Mutating a minibinder against a Bacillota acyltransferase

The target is an acyltransferase from Bacillota, possibly a single domain of it: MVFSRIRKYLALKRITNQGTNIIIKPPFHIDYDENIKIGNHVYINRGSRLNGHGGIKIGSNVVFGPEVFVWSADHHYDSDTYIPYDEKVIKKIIEIEDNVWIGAHAKILPGIKIEEGAIVAMGSVITKNVPKGAIVGGNPARILKYRDLEKYERLKNEGKYYLKHKYLGNLK

The starting minibinder has 83 residues: MTDEEKRELKDLIKNGPYAIELIEDVVNASPASDEDKGAMTAQLLGMIRDVKNAKTEEEADALAQEVVDKVLKIVEEAEKRAQ

Predicted complex (target, then binder):
Amino acid sequence: MVFSRIRKYLALKRITNQGTNIIIKPPFHIDYDENIKIGNHVYINRGSRLNGHGGIKIGSNVVFGPEVFVWSADHHYDSDTYIPYDEKVIKKIIEIEDNVWIGAHAKILPGIKIEEGAIVAMGSVITKNVPKGAIVGGNPARILKYRDLEKYERLKNEGKYYLKHKYLGNLK
Amino acid sequence: MTDEEKRELKDLIKNGPYAIELIEDVVNASPASDEDKGAMTAQLLGMIRDVKNAKTEEEADALAQEVVDKVLKIVEEAEKRAQ
């Protein structure tokens, strides 16, 4: 019980050691941290739950708002043996690429890929992959619009990453 | 806890950015009174400050080990009362 509280901070430390400027705000829930890969300059706000059972890959310059749910595994509901499911675990990696912003209370289902520069609106339930630079919202989420991709590429080419900028400012 | 986990805990105390949060979480889960929890937190946070201000690696390691020992004692006592 209380030992599990210590172990969750050890998991946090192992994840944040994977890169530079990785911040995960308490409270948090991290399961299967050994299956979570994470890049540099990542901010994960309070209340997020990361279940890495099926794998989670997070790139660089990524922001989560509060209370984001990332769940990379499912129960085997299509069981021939038991209801509502059996002991099998359906593992489906989630991939969140560079420069993604995931809004507060969003839920990312198993097997989803969110491509670079995408924005997930607050409260969205992501049931399909999100293309590069798309801004999606709703439950189930759908594409609302796209970023100005020419401007996005220019800012990328010039290295204009907000989390890195903020981090370098704090070193002073 | 395994010996490896204890070493990881000591390293978190010495070098980790979340030591304060860990201390608060562990103390708040203990069966102590609210007044005693405040005192325990203040003591442990003071000890963590001493670890970070230590003049040698040997001193830092010894102080960090003291923090680990106190944290584990709190947890062990809490686990006994939960039984």

None of these binders has been made or tested, so all structures and binding effects are computed predictions.

What does Y18V+E79Y do to the starting design? Binder Y18, in a loop, lies against target Y9 and L12 and hydrogen bonds to the backbone of target I24. Binder E79, in helix 4, touches target F3 and hydrogen bonds to the backbone of target M1 and V2.

Prediction: The pair is strongly disfavored by the calculation, and the starting design remains the current lead. The variant cannot be placed reliably on the target. Losing the ring at position 18 or the carboxylate at 79 could be responsible, but this step cannot separate them.

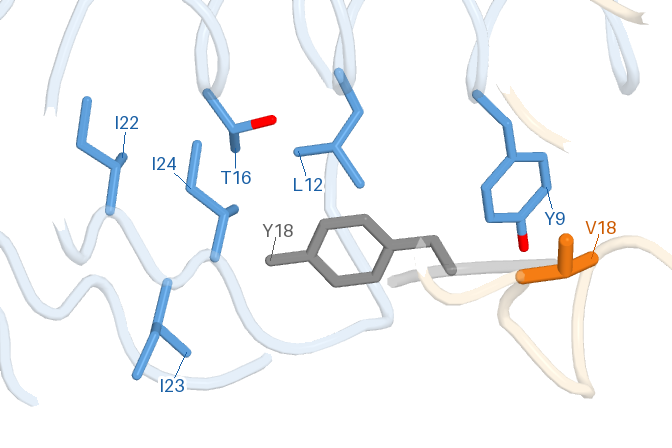
Binder Y18V, with the old side chain in gray, the new one in orange, and target residues including Y9, L12 and I24 in blue. Here and below, any dashes link polar atoms that lie close in one sampled model; some don't hold up in repeat predictions, and the text doesn't count them.

How does E8S fare? Binder E8, in helix 1, rests on target L10 and forms a salt bridge with target R14.

Prediction: Predicted binding is essentially unchanged, and the mutation is not kept. Serine only grazes target L10 and K13, and binder D25 loses its packing against target R5. The salt bridge to R14 seems dispensable, as is common for ion pairs exposed to water.

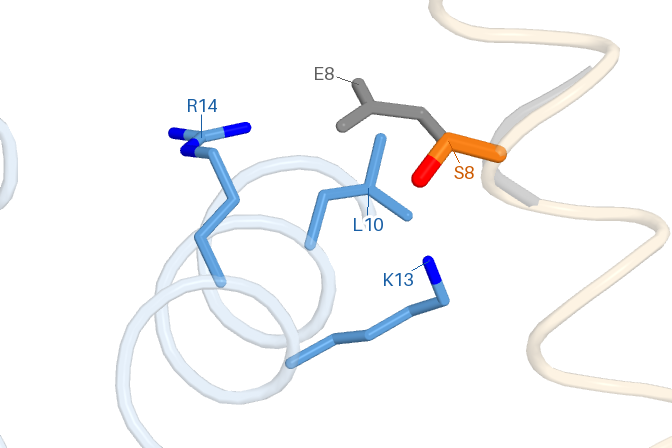
Binder E8S beside target L10, K13 and R14.

What follows from Y18G+L22Y? This step removes the binder loop side chain that meets target Y9 and L12, and puts a ring in place of binder L22, which touches target Y9 from helix 2.

Prediction: The variant is predicted to bind far more weakly and is set aside. No dependable bound arrangement emerges. Glycine may loosen the loop and tyrosine may crowd position 22, though neither effect is isolated here.

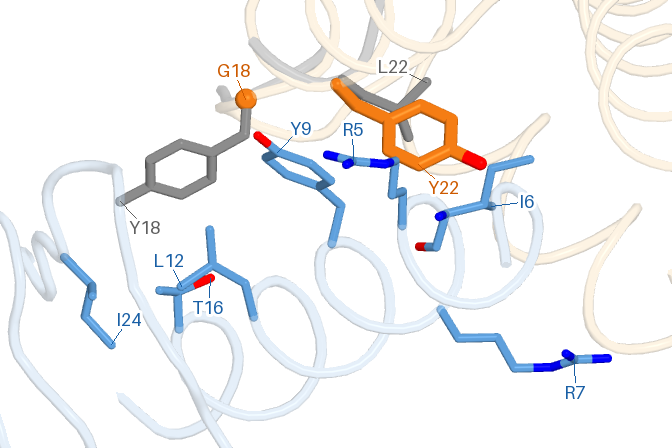
Binder Y18G+L22Y laid onto the earlier design's pose, with target residues including I6, Y9, L12 and I24.

What is the effect of E8L+P17R? Binder E8 contacts target L10 and pairs with target R14, while binder P17, in the loop, has no lasting contact with the target.

Prediction: Predicted binding is improved, and both mutations pass into the current lead. Binder L8 lies against target L10, K13 and R14, and binder R17 brushes target I23. Binder V71 and A78 gain contacts with target I6 and V2 respectively, while binder E79 loses its hydrogen bonds to the target backbone. Leucine plausibly suits the nonpolar stems of lysine and arginine, but the gain could come from either mutation.

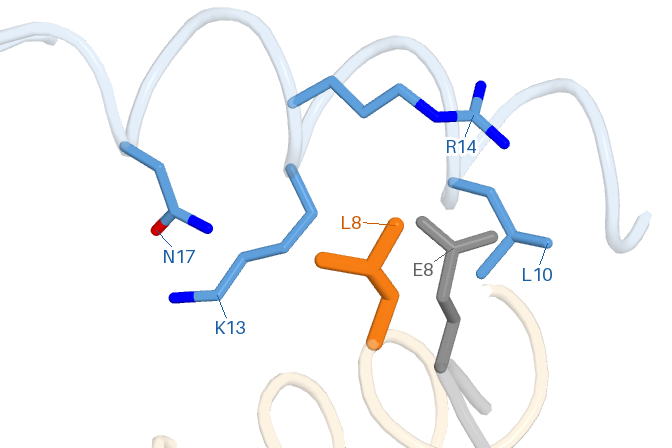
Binder E8L with target L10, K13, R14 and N17.

How does the current lead respond to V75I? Binder V75, in helix 4, sits against target V2 and F3, and isoleucine is one carbon larger.

Prediction: The calculation disfavors the mutation, so valine stays. Isoleucine keeps both contacts and also reaches target I6. Space here may be limited, so that extra bulk touches more of the target while making the overall fit poorer.

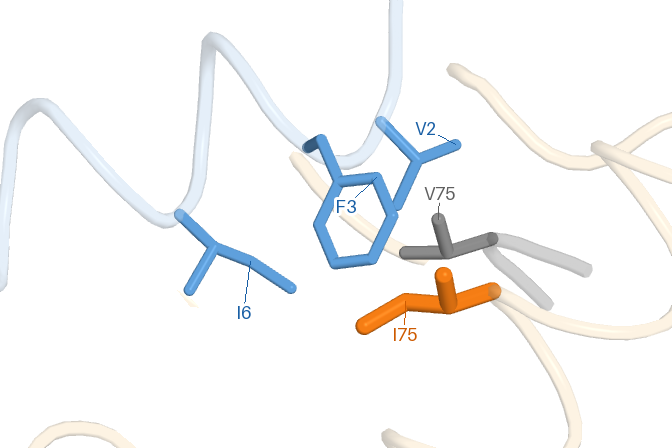
Binder V75I near target V2, F3 and I6.

What happens with Y18L? In the current lead, binder Y18 contacts target Y9, L12, I24 and P26 and hydrogen bonds to the backbone of I24.

Prediction: Predicted binding is sharply reduced, and tyrosine is retained. The variant has no trustworthy position on the target. Because this mutation comes alone, it shows that leucine's hydrophobicity is not enough. The site probably needs tyrosine's broad ring, its hydrogen bond or both, which also fits the earlier valine and glycine variants.

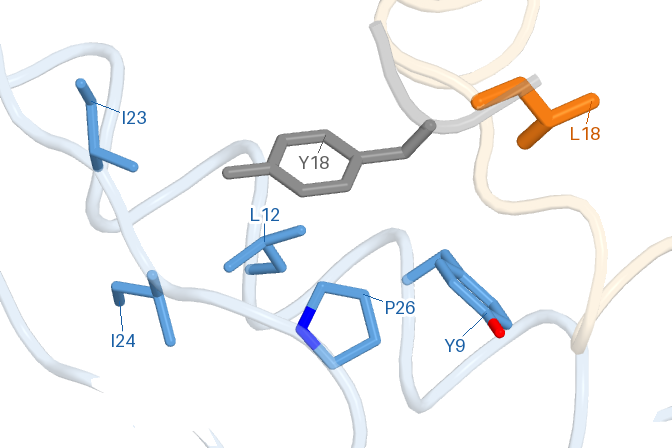
Binder Y18L overlaid on the earlier design's pose, with target Y9, L12, I23, I24 and P26.

What does L12I do? Binder L12, in helix 1, lies against target Y9 and K13. Isoleucine has the same size but branches closer to the backbone.

Prediction: This variant is predicted to bind more tightly and becomes the current lead. Binder I12 holds on to target Y9 and K13 and adds L10. Some packing lapses elsewhere, including binder Y18 with target I24 and binder L22 with target I6. The likely explanation is that isoleucine's shape better matches this face of the target helix.

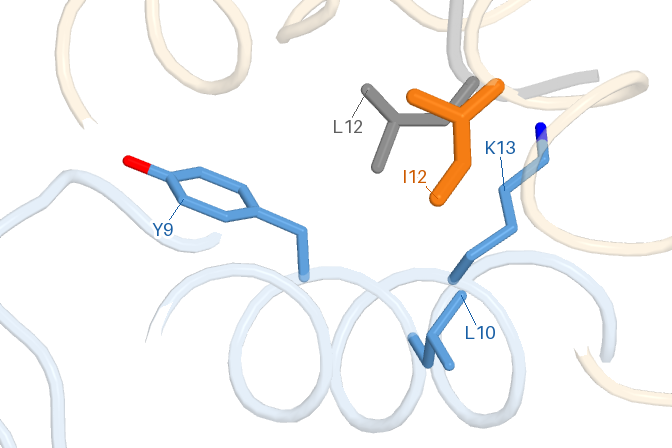
Binder L12I with target Y9, L10 and K13.

What comes of R17Q? Binder R17 now leans on target I23 from the loop, and glutamine is shorter and uncharged.

Prediction: The calculation finds little difference, and arginine is left in place. Glutamine skims target I22 and I23, binder Y18 regains its packing with target I24, and binder D11 loses its salt bridge to target K13. A positive charge at position 17 appears unnecessary, so the earlier gain may owe more to binder L8 or to removing the proline.

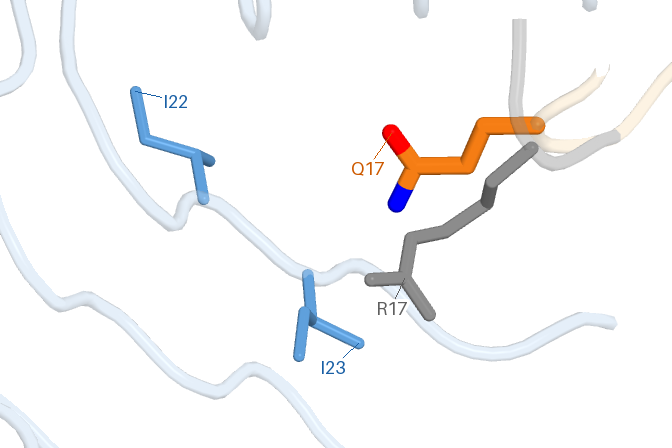
Binder R17Q next to target I22 and I23.

How does E21D compare with the current lead? Binder E21, in helix 2, touches target Y9, and aspartate carries the same charge on a shorter side chain.

Prediction: Predicted binding stays about level, so the mutation is not carried forward. Binder D21 contacts target Y9 and P26 and makes a backbone hydrogen bond with Y9, while binder V75 picks up target F3. The added contacts bring no clear benefit, suggesting that either acid serves here.

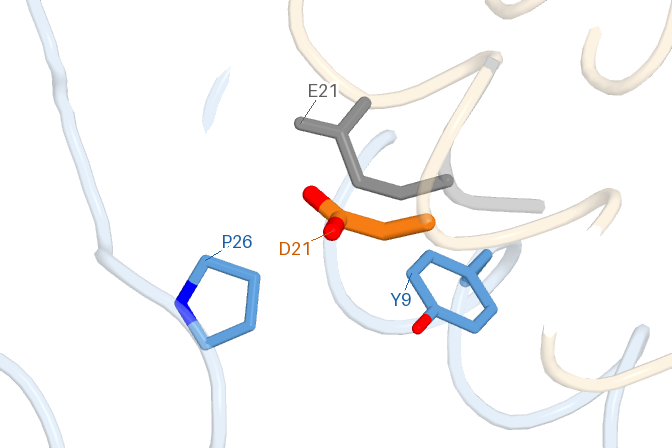
Binder E21D alongside target Y9 and P26.

What is the result of A29D? The methyl group of binder A29, in helix 2, sits against target V2 and R5.

Prediction: Binding is predicted to be weaker, and alanine stays. Aspartate keeps both contacts and forms a salt bridge with target R5, and another appears between binder E5 and target R14. One possible reason is that stripping water from a carboxylate beside the nonpolar target V2 costs more than the ion pairs return.

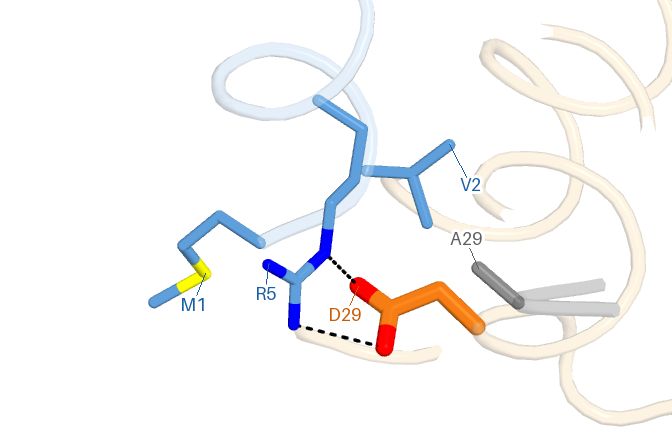
Binder A29D with target M1, V2 and R5.

What does M1V change? Binder M1, in the loop that begins the chain, rests against target F3.

Prediction: Valine is disfavored by the calculation and is not adopted. It still touches target F3. Elsewhere binder I12 loses target L10, while binder Y18, L22 and V75 gain packing. These contacts do not clearly explain the result, although methionine's length and flexibility may help it fit.

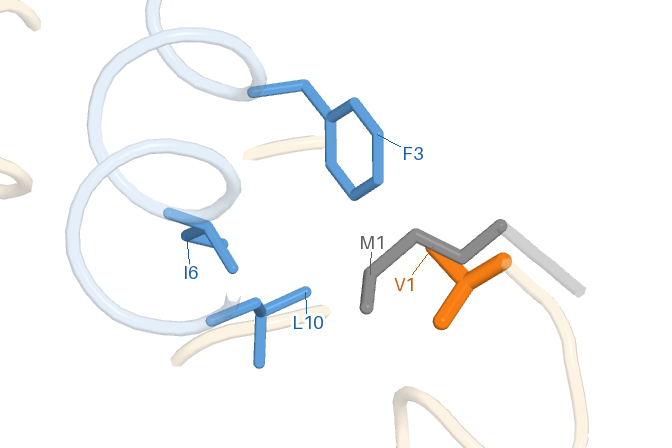
Binder M1V near target F3, I6 and L10.

How does L8I+E79D turn out? In the current lead, binder L8 lies along target K13 and R14, and binder E79 makes no persistent contact from helix 4.

Prediction: Predicted binding is greatly reduced, and neither mutation is kept. Binder I8 meets target L10 and K13 but not R14, and binder D79 only brushes target M1 and V2. Binder I12 also loses target L10, and binder R17 loses target I23. Branching near the backbone at position 8 might shift helix 1, but the shorter acid could also contribute.

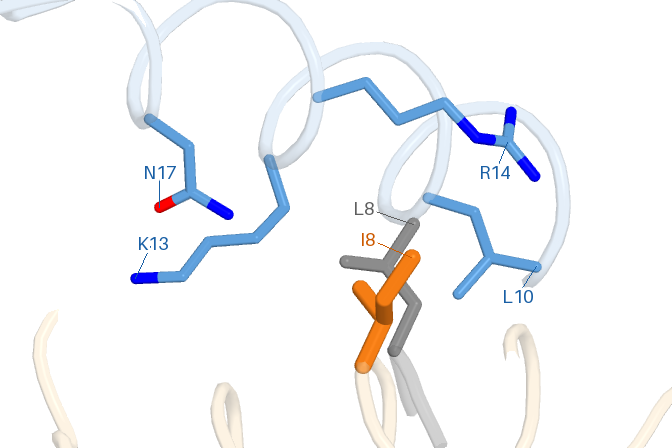
Binder L8I beside target L10, K13, R14 and N17.

What about I12K? Binder I12 contacts target Y9, L10 and K13, and lysine offers a long carbon chain with a charged tip.

Prediction: The calculation strongly disfavors this step, so isoleucine remains. The bound arrangement is too uncertain to describe. Lysine probably brings a charge into nonpolar packing that accepts both leucine and isoleucine, and it may also repel target K13.

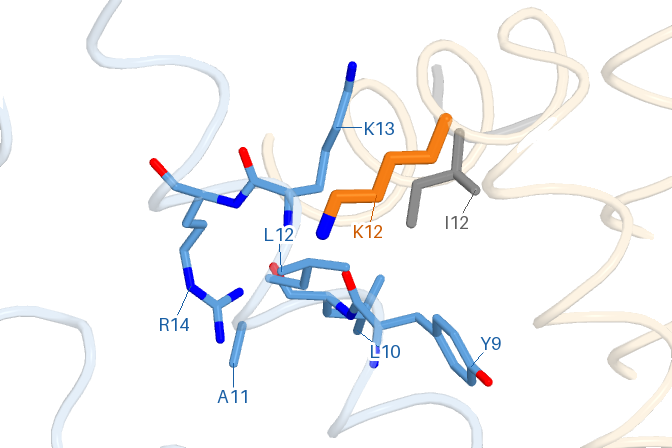
Binder I12K laid onto the earlier design's pose, with target residues including Y9, L10, K13 and R14.

Where does V75A lead? Binder V75 now touches only target V2, and alanine trims this helix 4 side chain to a methyl group.

Prediction: Alanine is favored by the calculation and joins the current lead. It contacts both target V2 and F3. Binder M1 also gains target I6 and L10, and binder E5 forms a salt bridge with target R7. Together with V75I, this suggests that a small side chain lets the binder settle closer to the target helix.

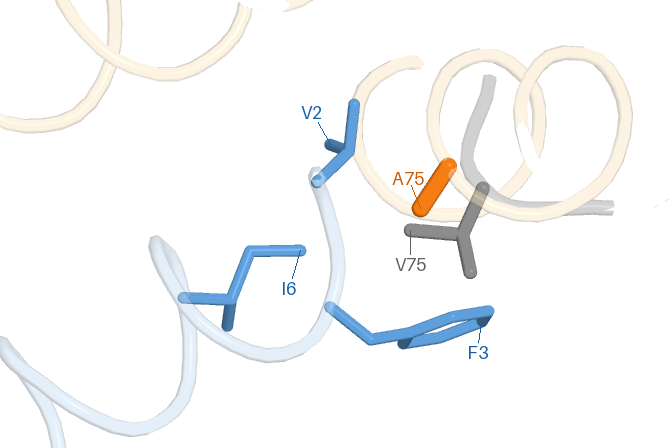
Binder V75A with target V2, F3 and I6.

What is the effect of I20R? Binder I20, in helix 2, has no sustained contact with the target.

Prediction: Predicted binding is practically unchanged, and the current lead keeps isoleucine. Arginine finds no stable partner either. The position presumably lies outside the interface, which would explain why such a large chemical change matters so little.

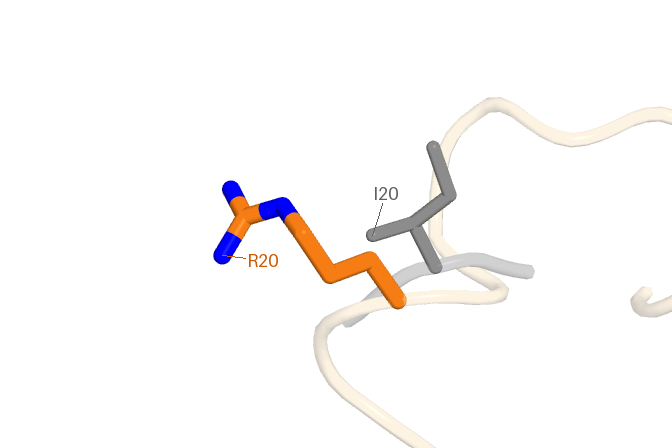
Binder I20R, with no target residue near enough to be drawn.

How does D11Q fare? Binder D11, in helix 1, lies against target K13 and forms a salt bridge with it.

Prediction: The variant is predicted to bind about as well as the current lead, which keeps aspartate. Glutamine still touches target K13 and trades the salt bridge for a hydrogen bond to target N17, while binder Y18 loses its contact with target Y9. One polar interaction may roughly make up for the other.

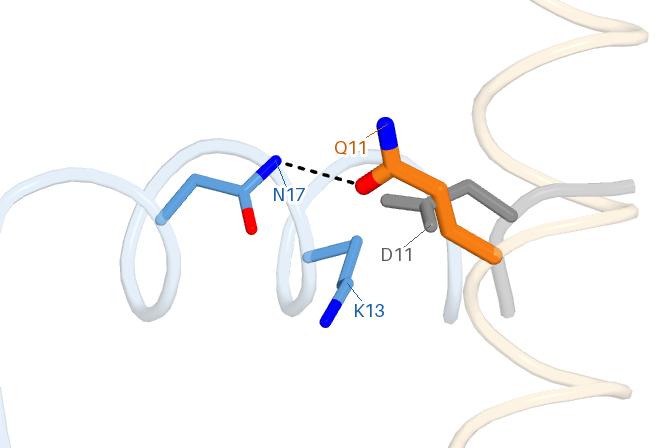
Binder D11Q with target K13 and N17.

The best design overall carries E8L+L12I+P17R+V75A. Its predicted binding is much improved over the start, and its interface is modelled with confidence. Its sequence is: MTDEEKRLLKDIIKNGRYAIELIEDVVNASPASDEDKGAMTAQLLGMIRDVKNAKTEEEADALAQEVVDKVLKIAEEAEKRAQ

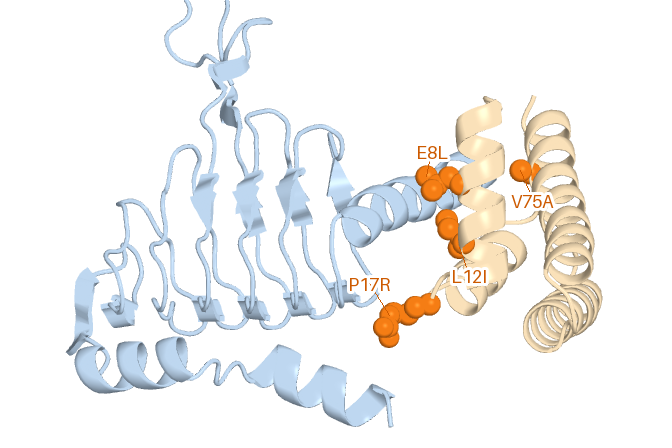
The whole final complex, with the target in pale blue, the binder in pale orange, and the side chains that differ from the start as orange spheres.

What does this target want from a binder? The predictions favor well-fitted nonpolar contact along the target helix bearing V2, F3, I6, Y9 and L10. The clearest anchors are binder Y18, which spans target Y9, L12, I24 and P26 and hydrogen bonds to the I24 backbone, and binder position 12, where isoleucine is preferred to leucine. The calculation also favors methionine over valine at binder position 1, and alanine at 29 and 75, both facing target V2. Binder L8 and R17 are favored as a pair, though glutamine does about as well at 17.

Around this core, binder E5, D11 and D25 form modelled salt bridges with target R7, K13, and R5 and K8 respectively, although glutamine can stand in at 11. The predictions argue against replacing binder Y18, putting lysine at 12 or aspartate at 29, enlarging position 75, or combining L8I with E79D. Shape appears to matter more here than extra contacts or ion pairs.